Nanobody variants against Arabidopsis eIF3 subunit K

Target, the PCI domain of eukaryotic translation initiation factor 3 subunit K from Arabidopsis thaliana: YSLEVNLCLLRLYQFEPERMNTHIVARILVKALMAMPTPDFSLCLFLIPERVQMEEQFKSLIVLSHYLETGRFQQFWDEAAKNRHILEAVPGFEQAIQAYASHLLSLSYQKVPRSVLAEAVNMDGASLDKFIEQQVTNSGWIVEKEGGSIVLPQNEFNH

Starting binder, a 123-residue nanobody: EVQLLESGGGEVQPGGSLRLSCAASGFTISRYIMSWYRQAPGKQREWVSTIMSFGGILYAESVKGRFTISRDNAKNTLYLQMSSLRAEDTAVYYCATFLILKRYGEWSLYDYWGQGTLVTVKP

This is the structural model for those sequences.
Amino acid sequence: YSLEVNLCLLRLYQFEPERMNTHIVARILVKALMAMPTPDFSLCLFLIPERVQMEEQFKSLIVLSHYLETGRFQQFWDEAAKNRHILEAVPGFEQAIQAYASHLLSLSYQKVPRSVLAEAVNMDGASLDKFIEQQVTNSGWIVEKEGGSIVLPQNEFNH
Amino acid sequence: EVQLLESGGGEVQPGGSLRLSCAASGFTISRYIMSWYRQAPGKQREWVSTIMSFGGILYAESVKGRFTISRDNAKNTLYLQMSSLRAEDTAVYYCATFLILKRYGEWSLYDYWGQGTLVTVKP
Repeated sequence: YSLEVNLCLLRLYQFEPERMNTHIVARILVKALMAMPTPDFSLCLFLIPERVQMEEQFKSLIVLSHYLETGRFQQFWDEAAKNRHILEAVPGFEQAIQAYASHLLSLSYQKVPRSVLAEAVNMDGASLDKFIEQQVTNSGWIVEKEGGSIVLPQNEFNH
Repeated sequence: EVQLLESGGGEVQPGGSLRLSCAASGFTISRYIMSWYRQAPGKQREWVSTIMSFGGILYAESVKGRFTISRDNAKNTLYLQMSSLRAEDTAVYYCATFLILKRYGEWSLYDYWGQGTLVTVKP
């Protein structure tokens, strides 16, 4: 993934619009969503004609970007489910969003309730347990015995 | 303030060579995408070549093998070495960039274009 290469390609489409492939543009935008919290998505939109942005698939991607920027993960996952055909074309999309959600939680919490985490990463049950185990192993998360809240590593934003 | 100033255009015979320069001020060219475009009389502006901040280079198919983009970071100058010139290369050549700047908490793209330099390849 390279934002610079993708911006270069979108710029070329501006000057050679007959060569534009909207499937490629959609993949660029999905990959830009995966780069949150960096501004990649909005930077790409500057180079996409408004008439293309008004197509239904691109309007949906724009809505998804707004939910991510505002931390509205329930609405994000609900809208993402309606657009699986676009999002599933790019490997690792869900994992990237789950990493972003975890990052945002770490900015606000020393301890996060299990239910808040479940909503943010769109997981429950055994899938959530496995995700938590991976973070305990790799990222220094701790599961409280009582209540099951998740203790996040201390940082300059959550202390 | 950002400025791009092209030079080095002129008249040349078919098969000849020219080197275009784009002197940049107000930003460091090695940190941004730098491109050459051209516009023939009565035609739309078309992309010629790009050099990326990390050094990656792209060419339009019509100029590949004949044109070479480069930069001199110490002089803050972009170059286009043109060889094996043809009549269809006759155009005004522009250097261009866009800067990614954060202002008032928001990231934006800002386009900058030079004034252009005329290249004429005699028939």

The site is largely helical. In the starting complex, binder CDR1 and CDR2 cover target E4, V5 and C8, while CDR3 lies across a hydrophobic patch of target L7, P39, L43, F46 and L47. Binder D111 forms a salt bridge with target R11, and the framework rests against target L12 and F15.

All structures and effects here are computed predictions, not measurements. Numbering runs sequentially along each chain, without an antibody scheme. Each variant is built on and compared with the reference, meaning the best design so far.

Variant 1. The F98M swap in CDR3 greatly enhances predicted affinity for the target. Binder F98 lies against target L7, whereas M98 reaches target R11 and L47, and binder L109 picks up the L7 contact. A flexible chain probably fits between these residues more easily than a rigid ring. This variant becomes the reference.

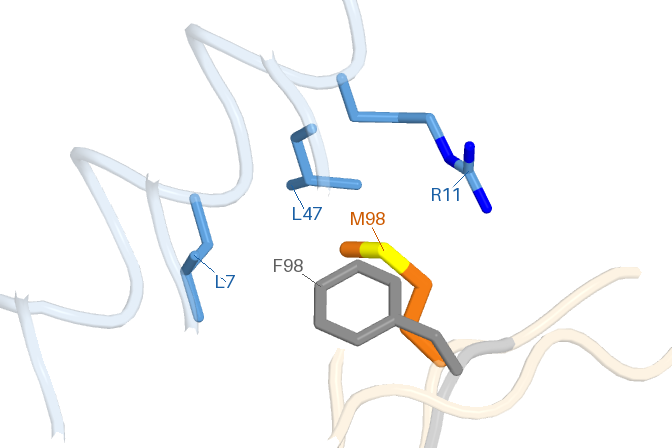
F98M beside target L7, R11 and L47, with the old side chain in gray, the new one in orange and target residues in blue. These views use one predicted model apiece and draw its polar contacts as dashes; only those that persist from model to model count as bonds in the text.

Variant 2. The S53R mutant, in CDR2, looks like a large step backward in predicted binding. Binder S53 holds target E4 through backbone and side-chain hydrogen bonding. With arginine there, the binder cannot be placed reliably, so its contacts are unknown. A small hydroxyl may suit this close approach better than a long charged chain. The reference stands.

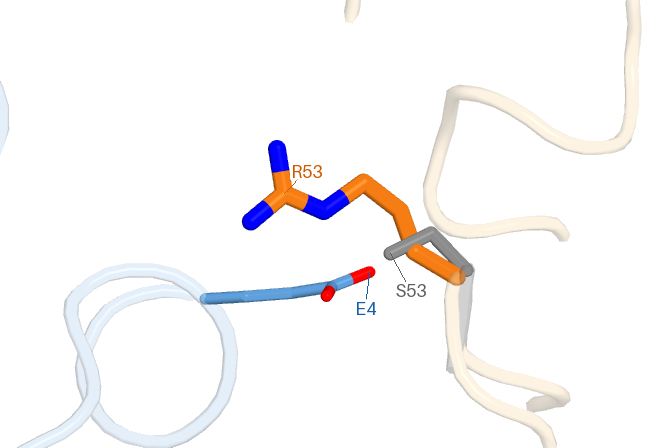
S53R near target E4, with the variant laid onto the earlier design's pose.

Variant 3. With M52L and F54D in CDR2 and M98L in CDR3, the binder is predicted to outperform the reference. Binder L52 keeps target E4 but gives up V5 and C8. Binder D54 has no stable partner, where F54 touched target E4 and V5. Binder L98 retains target R11 and trades L47 for L7. Elsewhere, binder S35 gains a hydrogen bond to target R11, binder Y37 settles against that arginine, and binder Q44 hydrogen-bonds to target E18, while binder L109 leaves target L43. Fuller engagement of R11 may explain the gain, but no single swap can take the credit. All three carry forward.

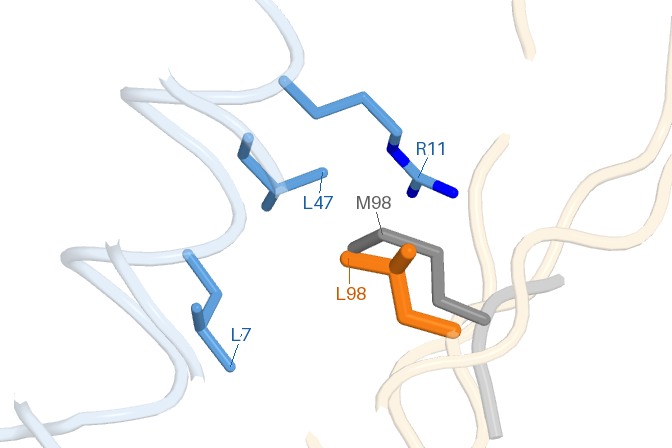
M98L with target L7, R11 and L47.

Variant 4. Modelling suggests that S53R, made on the new reference, hinders recognition of the target. This time binder R53 lies against target E4 and forms a salt bridge with it. However, the serine's hydrogen bonding is gone, as is the bond from binder S35 to target R11. Complementary charge apparently does not make up for the short polar fit of serine. S53 stays.

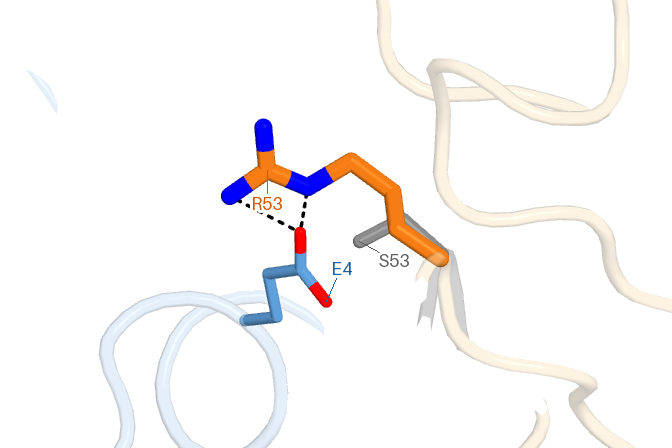
S53R beside target E4.

Variant 5. Once L52R is in CDR2, affinity is expected to be much lower. Binder L52 rests against target E4, and the arginine variant has no dependable pose. Although E4 is acidic, its neighbours V5 and C8 are nonpolar, which may favor leucine or methionine over a charged group. The swap is dropped.

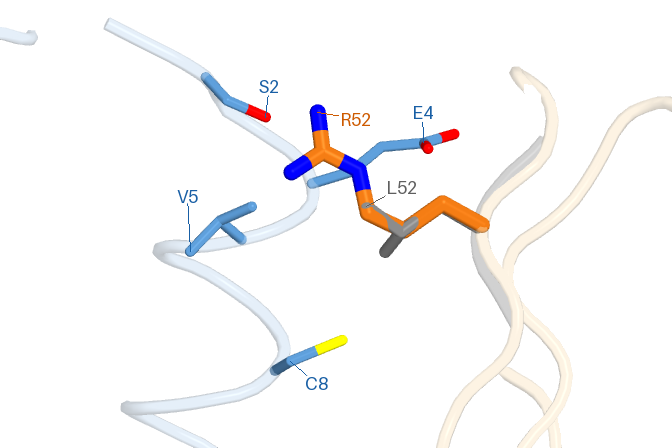
L52R near target S2, E4, V5 and C8, with the variant laid onto the earlier design's pose.

Variant 6. Combining R31S and S35R in CDR1 with W107A in CDR3 sharply reduces predicted affinity. In the reference, binder R31 only grazes target E4, binder S35 hydrogen-bonds to target R11, and binder W107 covers target P39. The new complex is too uncertain to read. Placing arginine beside R11 could cause repulsion, and removing tryptophan could uncover P39, but these effects cannot be separated. None of the swaps is kept.

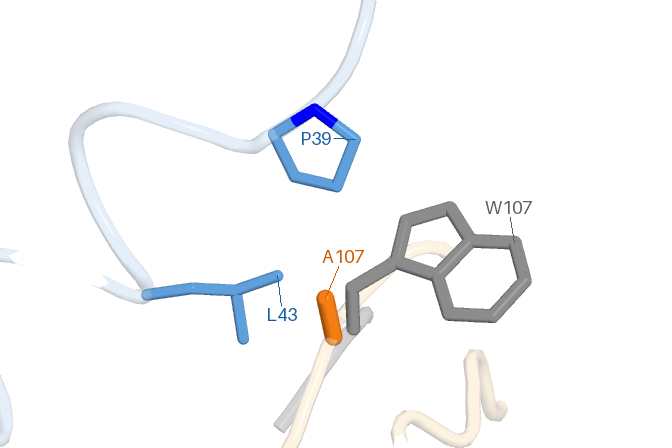
W107A with target P39 and L43.

Variant 7. The I33V mutant, in CDR1, looks like a wash in the prediction. Binder I33 touches target E4 and C8, while the shorter valine touches only C8. Binder L52 gains target V5, and binder T50 loses target C8. These shifts seem to balance, suggesting that a smaller branched side chain is tolerated. The reference keeps I33.

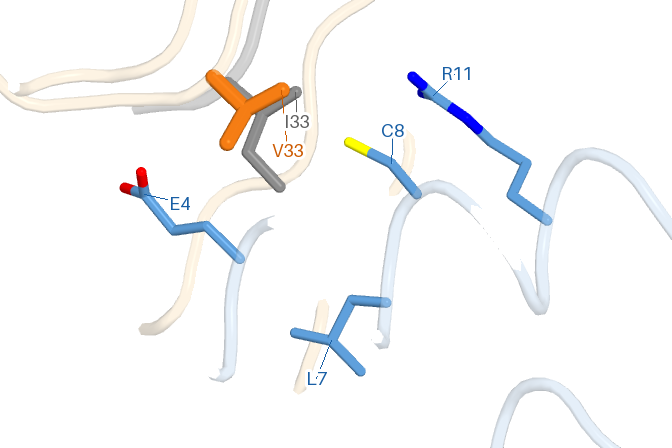
I33V with target E4, L7, C8 and R11.

Variant 8. With L109R in CDR3, the binder is predicted to fall far short of the reference. Binder L109 sits among target L7, F46 and L47, and no trustworthy placement emerges for the variant. Burying a charge in this hydrophobic patch is the likely cost. L109 stays.

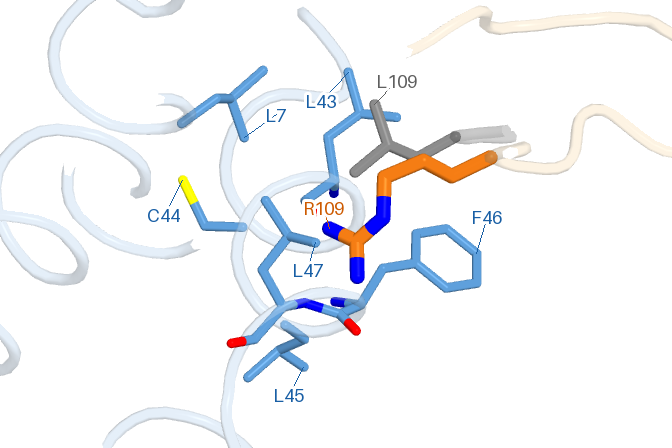
L109R near target L7, L43, F46 and L47, with the variant laid onto the earlier design's pose.

Variant 9. Modelling suggests that Y32G in CDR1 enhances recognition of the target. Neither tyrosine nor glycine makes a persistent target contact here, and binder I33 loses its contact with target C8. The contacts do not explain the gain, though glycine might let the loop settle differently. This variant becomes the reference.

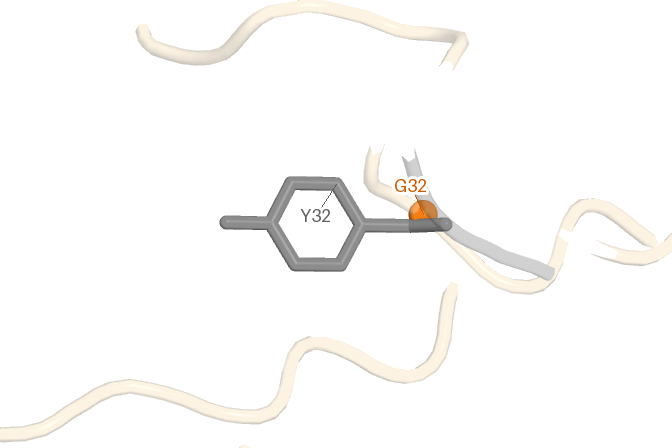
Y32G, with no target residue close enough to be drawn.

Variant 10. Once I33Y is in CDR1, computed affinity is much lower. Binder I33 now lies against target E4 and L7. Tyrosine touches E4 and C8 instead and adds a backbone hydrogen bond to E4. Binder L109 gains target L43, but binder L98 loses target L7 and binder Q44 loses target E16 and E18. The bulky ring may shift the binder enough to disturb distant contacts. The swap is dropped.

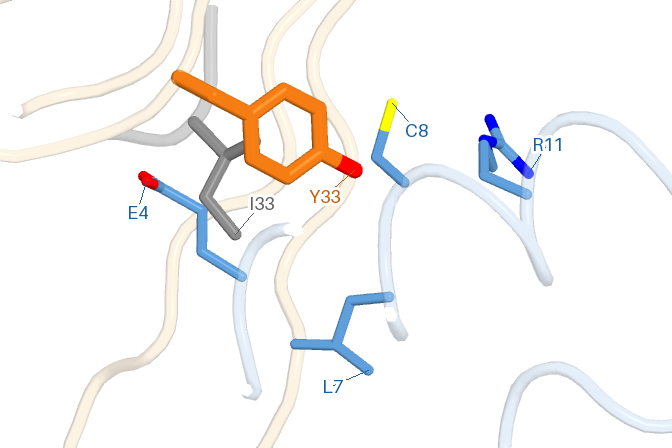
I33Y with target E4, L7, C8 and R11.

Variant 11. The L109F swap in CDR3 reduces predicted affinity. Phenylalanine keeps the leucine's contacts with target L7, F46 and L47 and adds L43, so the contacts alone do not account for the decline. The shape of leucine may simply suit the patch better than a flat ring does. The reference is unchanged.

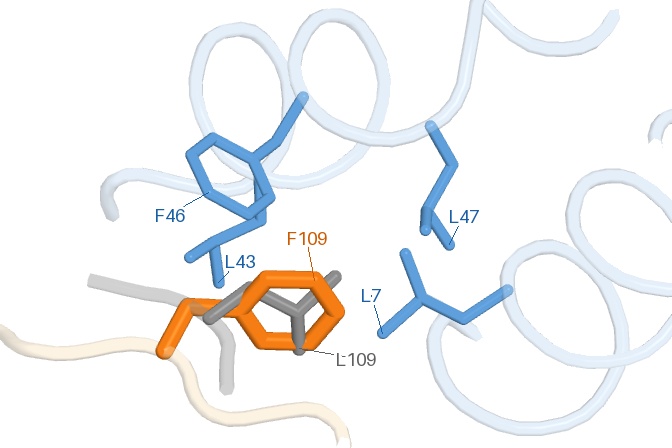
L109F with target L7, L43, F46 and L47.

Variant 12. The D111E mutant, in CDR3, looks like a step backward in modelled binding. The salt bridge to target R11 survives, and binder L109 gains target L43. However, binder Q44 loses target E16 and E18, and binder W47 loses its backbone hydrogen bond to E16. Accommodating the longer acid may pull the framework off this edge of the site. D111 stays.

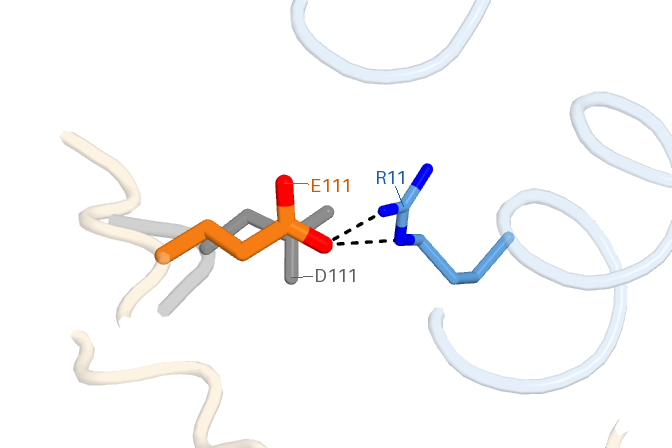
D111E beside target R11.

Variant 13. With A96W at the base of CDR3, the binder is predicted to underperform the reference by a wide margin. Binder A96 hardly reaches target R11, while tryptophan presses against it. Binder L98 loses R11, and binder Y37 and Q44 lose their packing with target F15 and E16, respectively. New contacts from binder I33 to target C8 and binder L109 to target L43 do not compensate. The ring probably crowds the residues around R11. A96 stays.

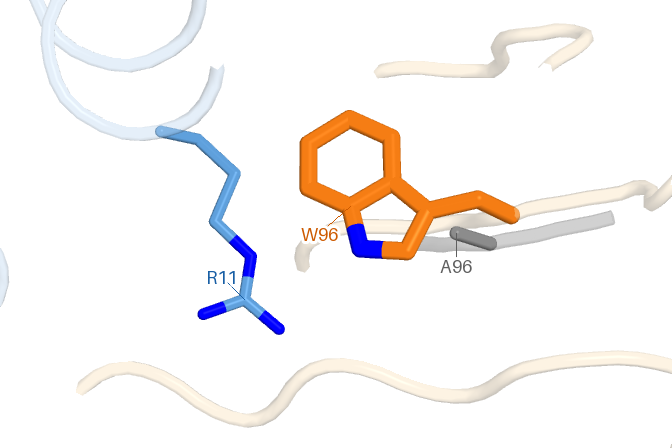
A96W beside target R11.

Variant 14. Modelling suggests that I33Y in CDR1, together with T97W and L98D in CDR3, severely hinders recognition. In the reference, binder I33 meets target E4 and L7, binder T97 skims target R11, and binder L98 contacts target L7, R11 and L47. The variant's binding geometry is unresolved. I33Y is already costly alone, and added bulk at 97 or an acid among the target's leucines may contribute. All three are dropped.

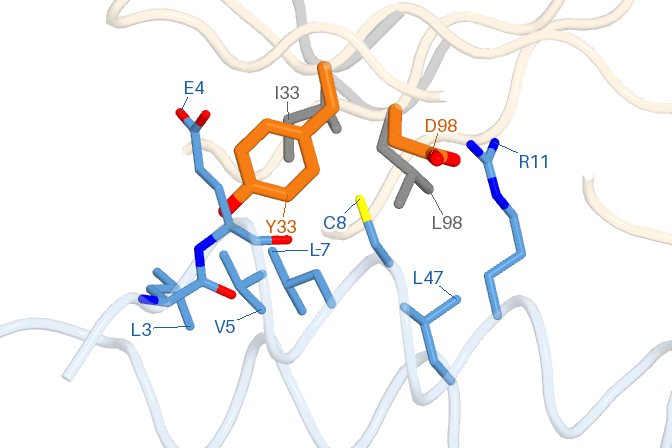
I33Y and L98D near target E4, L7, C8, R11 and L47, with the variant laid onto the earlier design's pose.

Variant 15. Once I33H is in CDR1, affinity is predicted to be much lower. Like tyrosine, histidine exchanges target L7 for C8, keeps E4 and adds a backbone hydrogen bond to it. Binder L109 gains target L43, while binder L98 loses target L7 and R11 and binder Q44 loses target E16. Since valine is tolerated and both rings fare poorly, shape seems to be the issue. I33 stays.

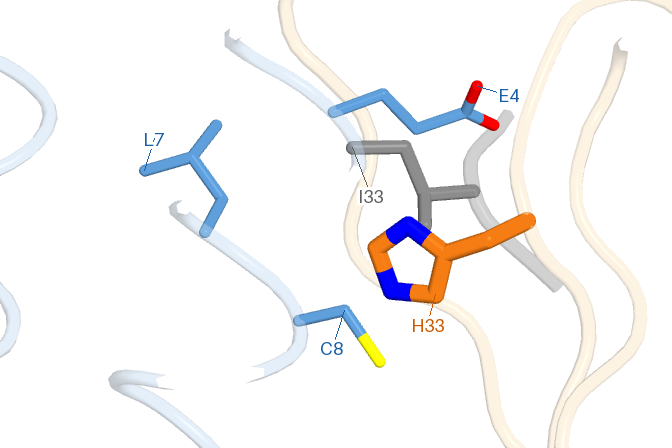
I33H with target E4, L7 and C8.

Variant 16. Combining S35N in CDR1, S53Q in CDR2 and A96Y in CDR3 greatly reduces predicted affinity. Binder N35 gives up the hydrogen bond to target R11 and only brushes C8, while binder Q53 replaces hydrogen bonding to target E4 with a marginal contact. Binder Y96, unlike alanine, lies against R11 and hydrogen-bonds to it. Binder I33 gains target C8 and binder I100 gains target L3 and E4, but binder T50 loses target C8 and binder Q44 loses target E16 and E18. The larger side chains may displace the binder, though their individual shares are unknown. The reference stands.

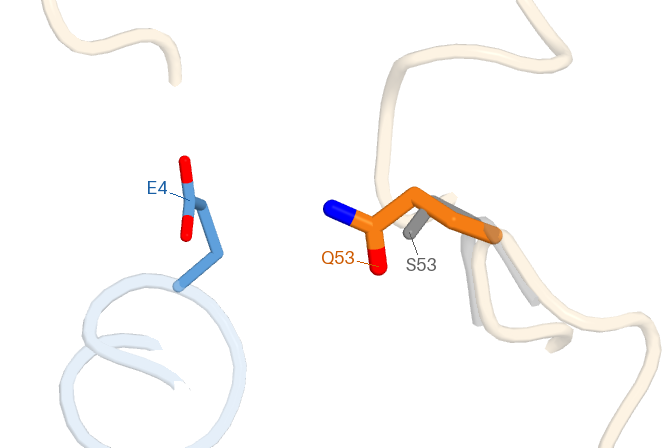
S53Q near target E4, with the old binder laid onto the new pose.

The best design in the series is variant 9, which differs from the start by Y32G, M52L, F54D and F98L. It is predicted to bind far better than the start, and its interface is modelled with confidence.

Its sequence: EVQLLESGGGEVQPGGSLRLSCAASGFTISRGIMSWYRQAPGKQREWVSTILSDGGILYAESVKGRFTISRDNAKNTLYLQMSSLRAEDTAVYYCATLLILKRYGEWSLYDYWGQGTLVTVKP

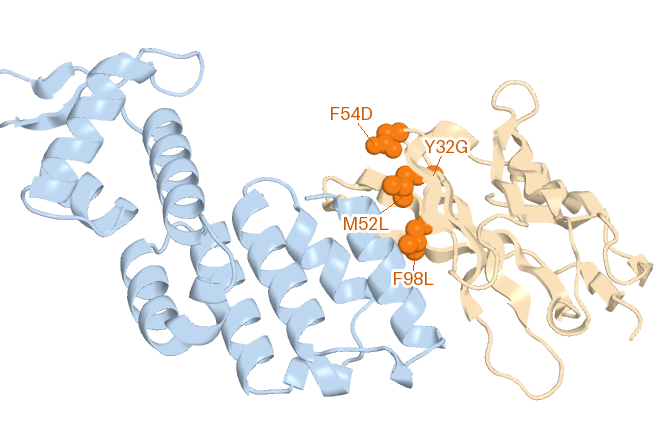
The whole final complex, with the target in pale blue, the binder in pale orange and the side chains that differ from the start as orange spheres.

The predictions favor a binder that surrounds target R11 without crowding it. Binder D111 supplies the salt bridge and does better than glutamate, S35 and Y37 supply hydrogen bonds, L98 lies alongside, and A96 stays small. At target E4, they favor hydrogen bonding from binder S53, flanked by L52 and a branched aliphatic residue, isoleucine or valine, at 33. Glycine is preferred over tyrosine at binder position 32, despite making no lasting contact.

On the target's hydrophobic patch, the predictions favor aliphatic side chains: leucine or methionine at binder position 98 and leucine at 109. Binder I100 and W107 cover target L43 and P39. In the framework, Y37, R45 and W113 gather around target F15, while W47 and Q44 hold the edge formed by target L12, E16 and E18. None of these supporting positions is tested alone, but losing the Q44 contacts repeatedly accompanies weaker predicted binding.

The predictions disfavor arginine at binder positions 52, 53 and 109, and aromatic rings at 33, 96, 98 and 109. A larger side chain often adds a local contact here while the design as a whole fares worse, so the favored residues are those that fit without disturbing their neighbours.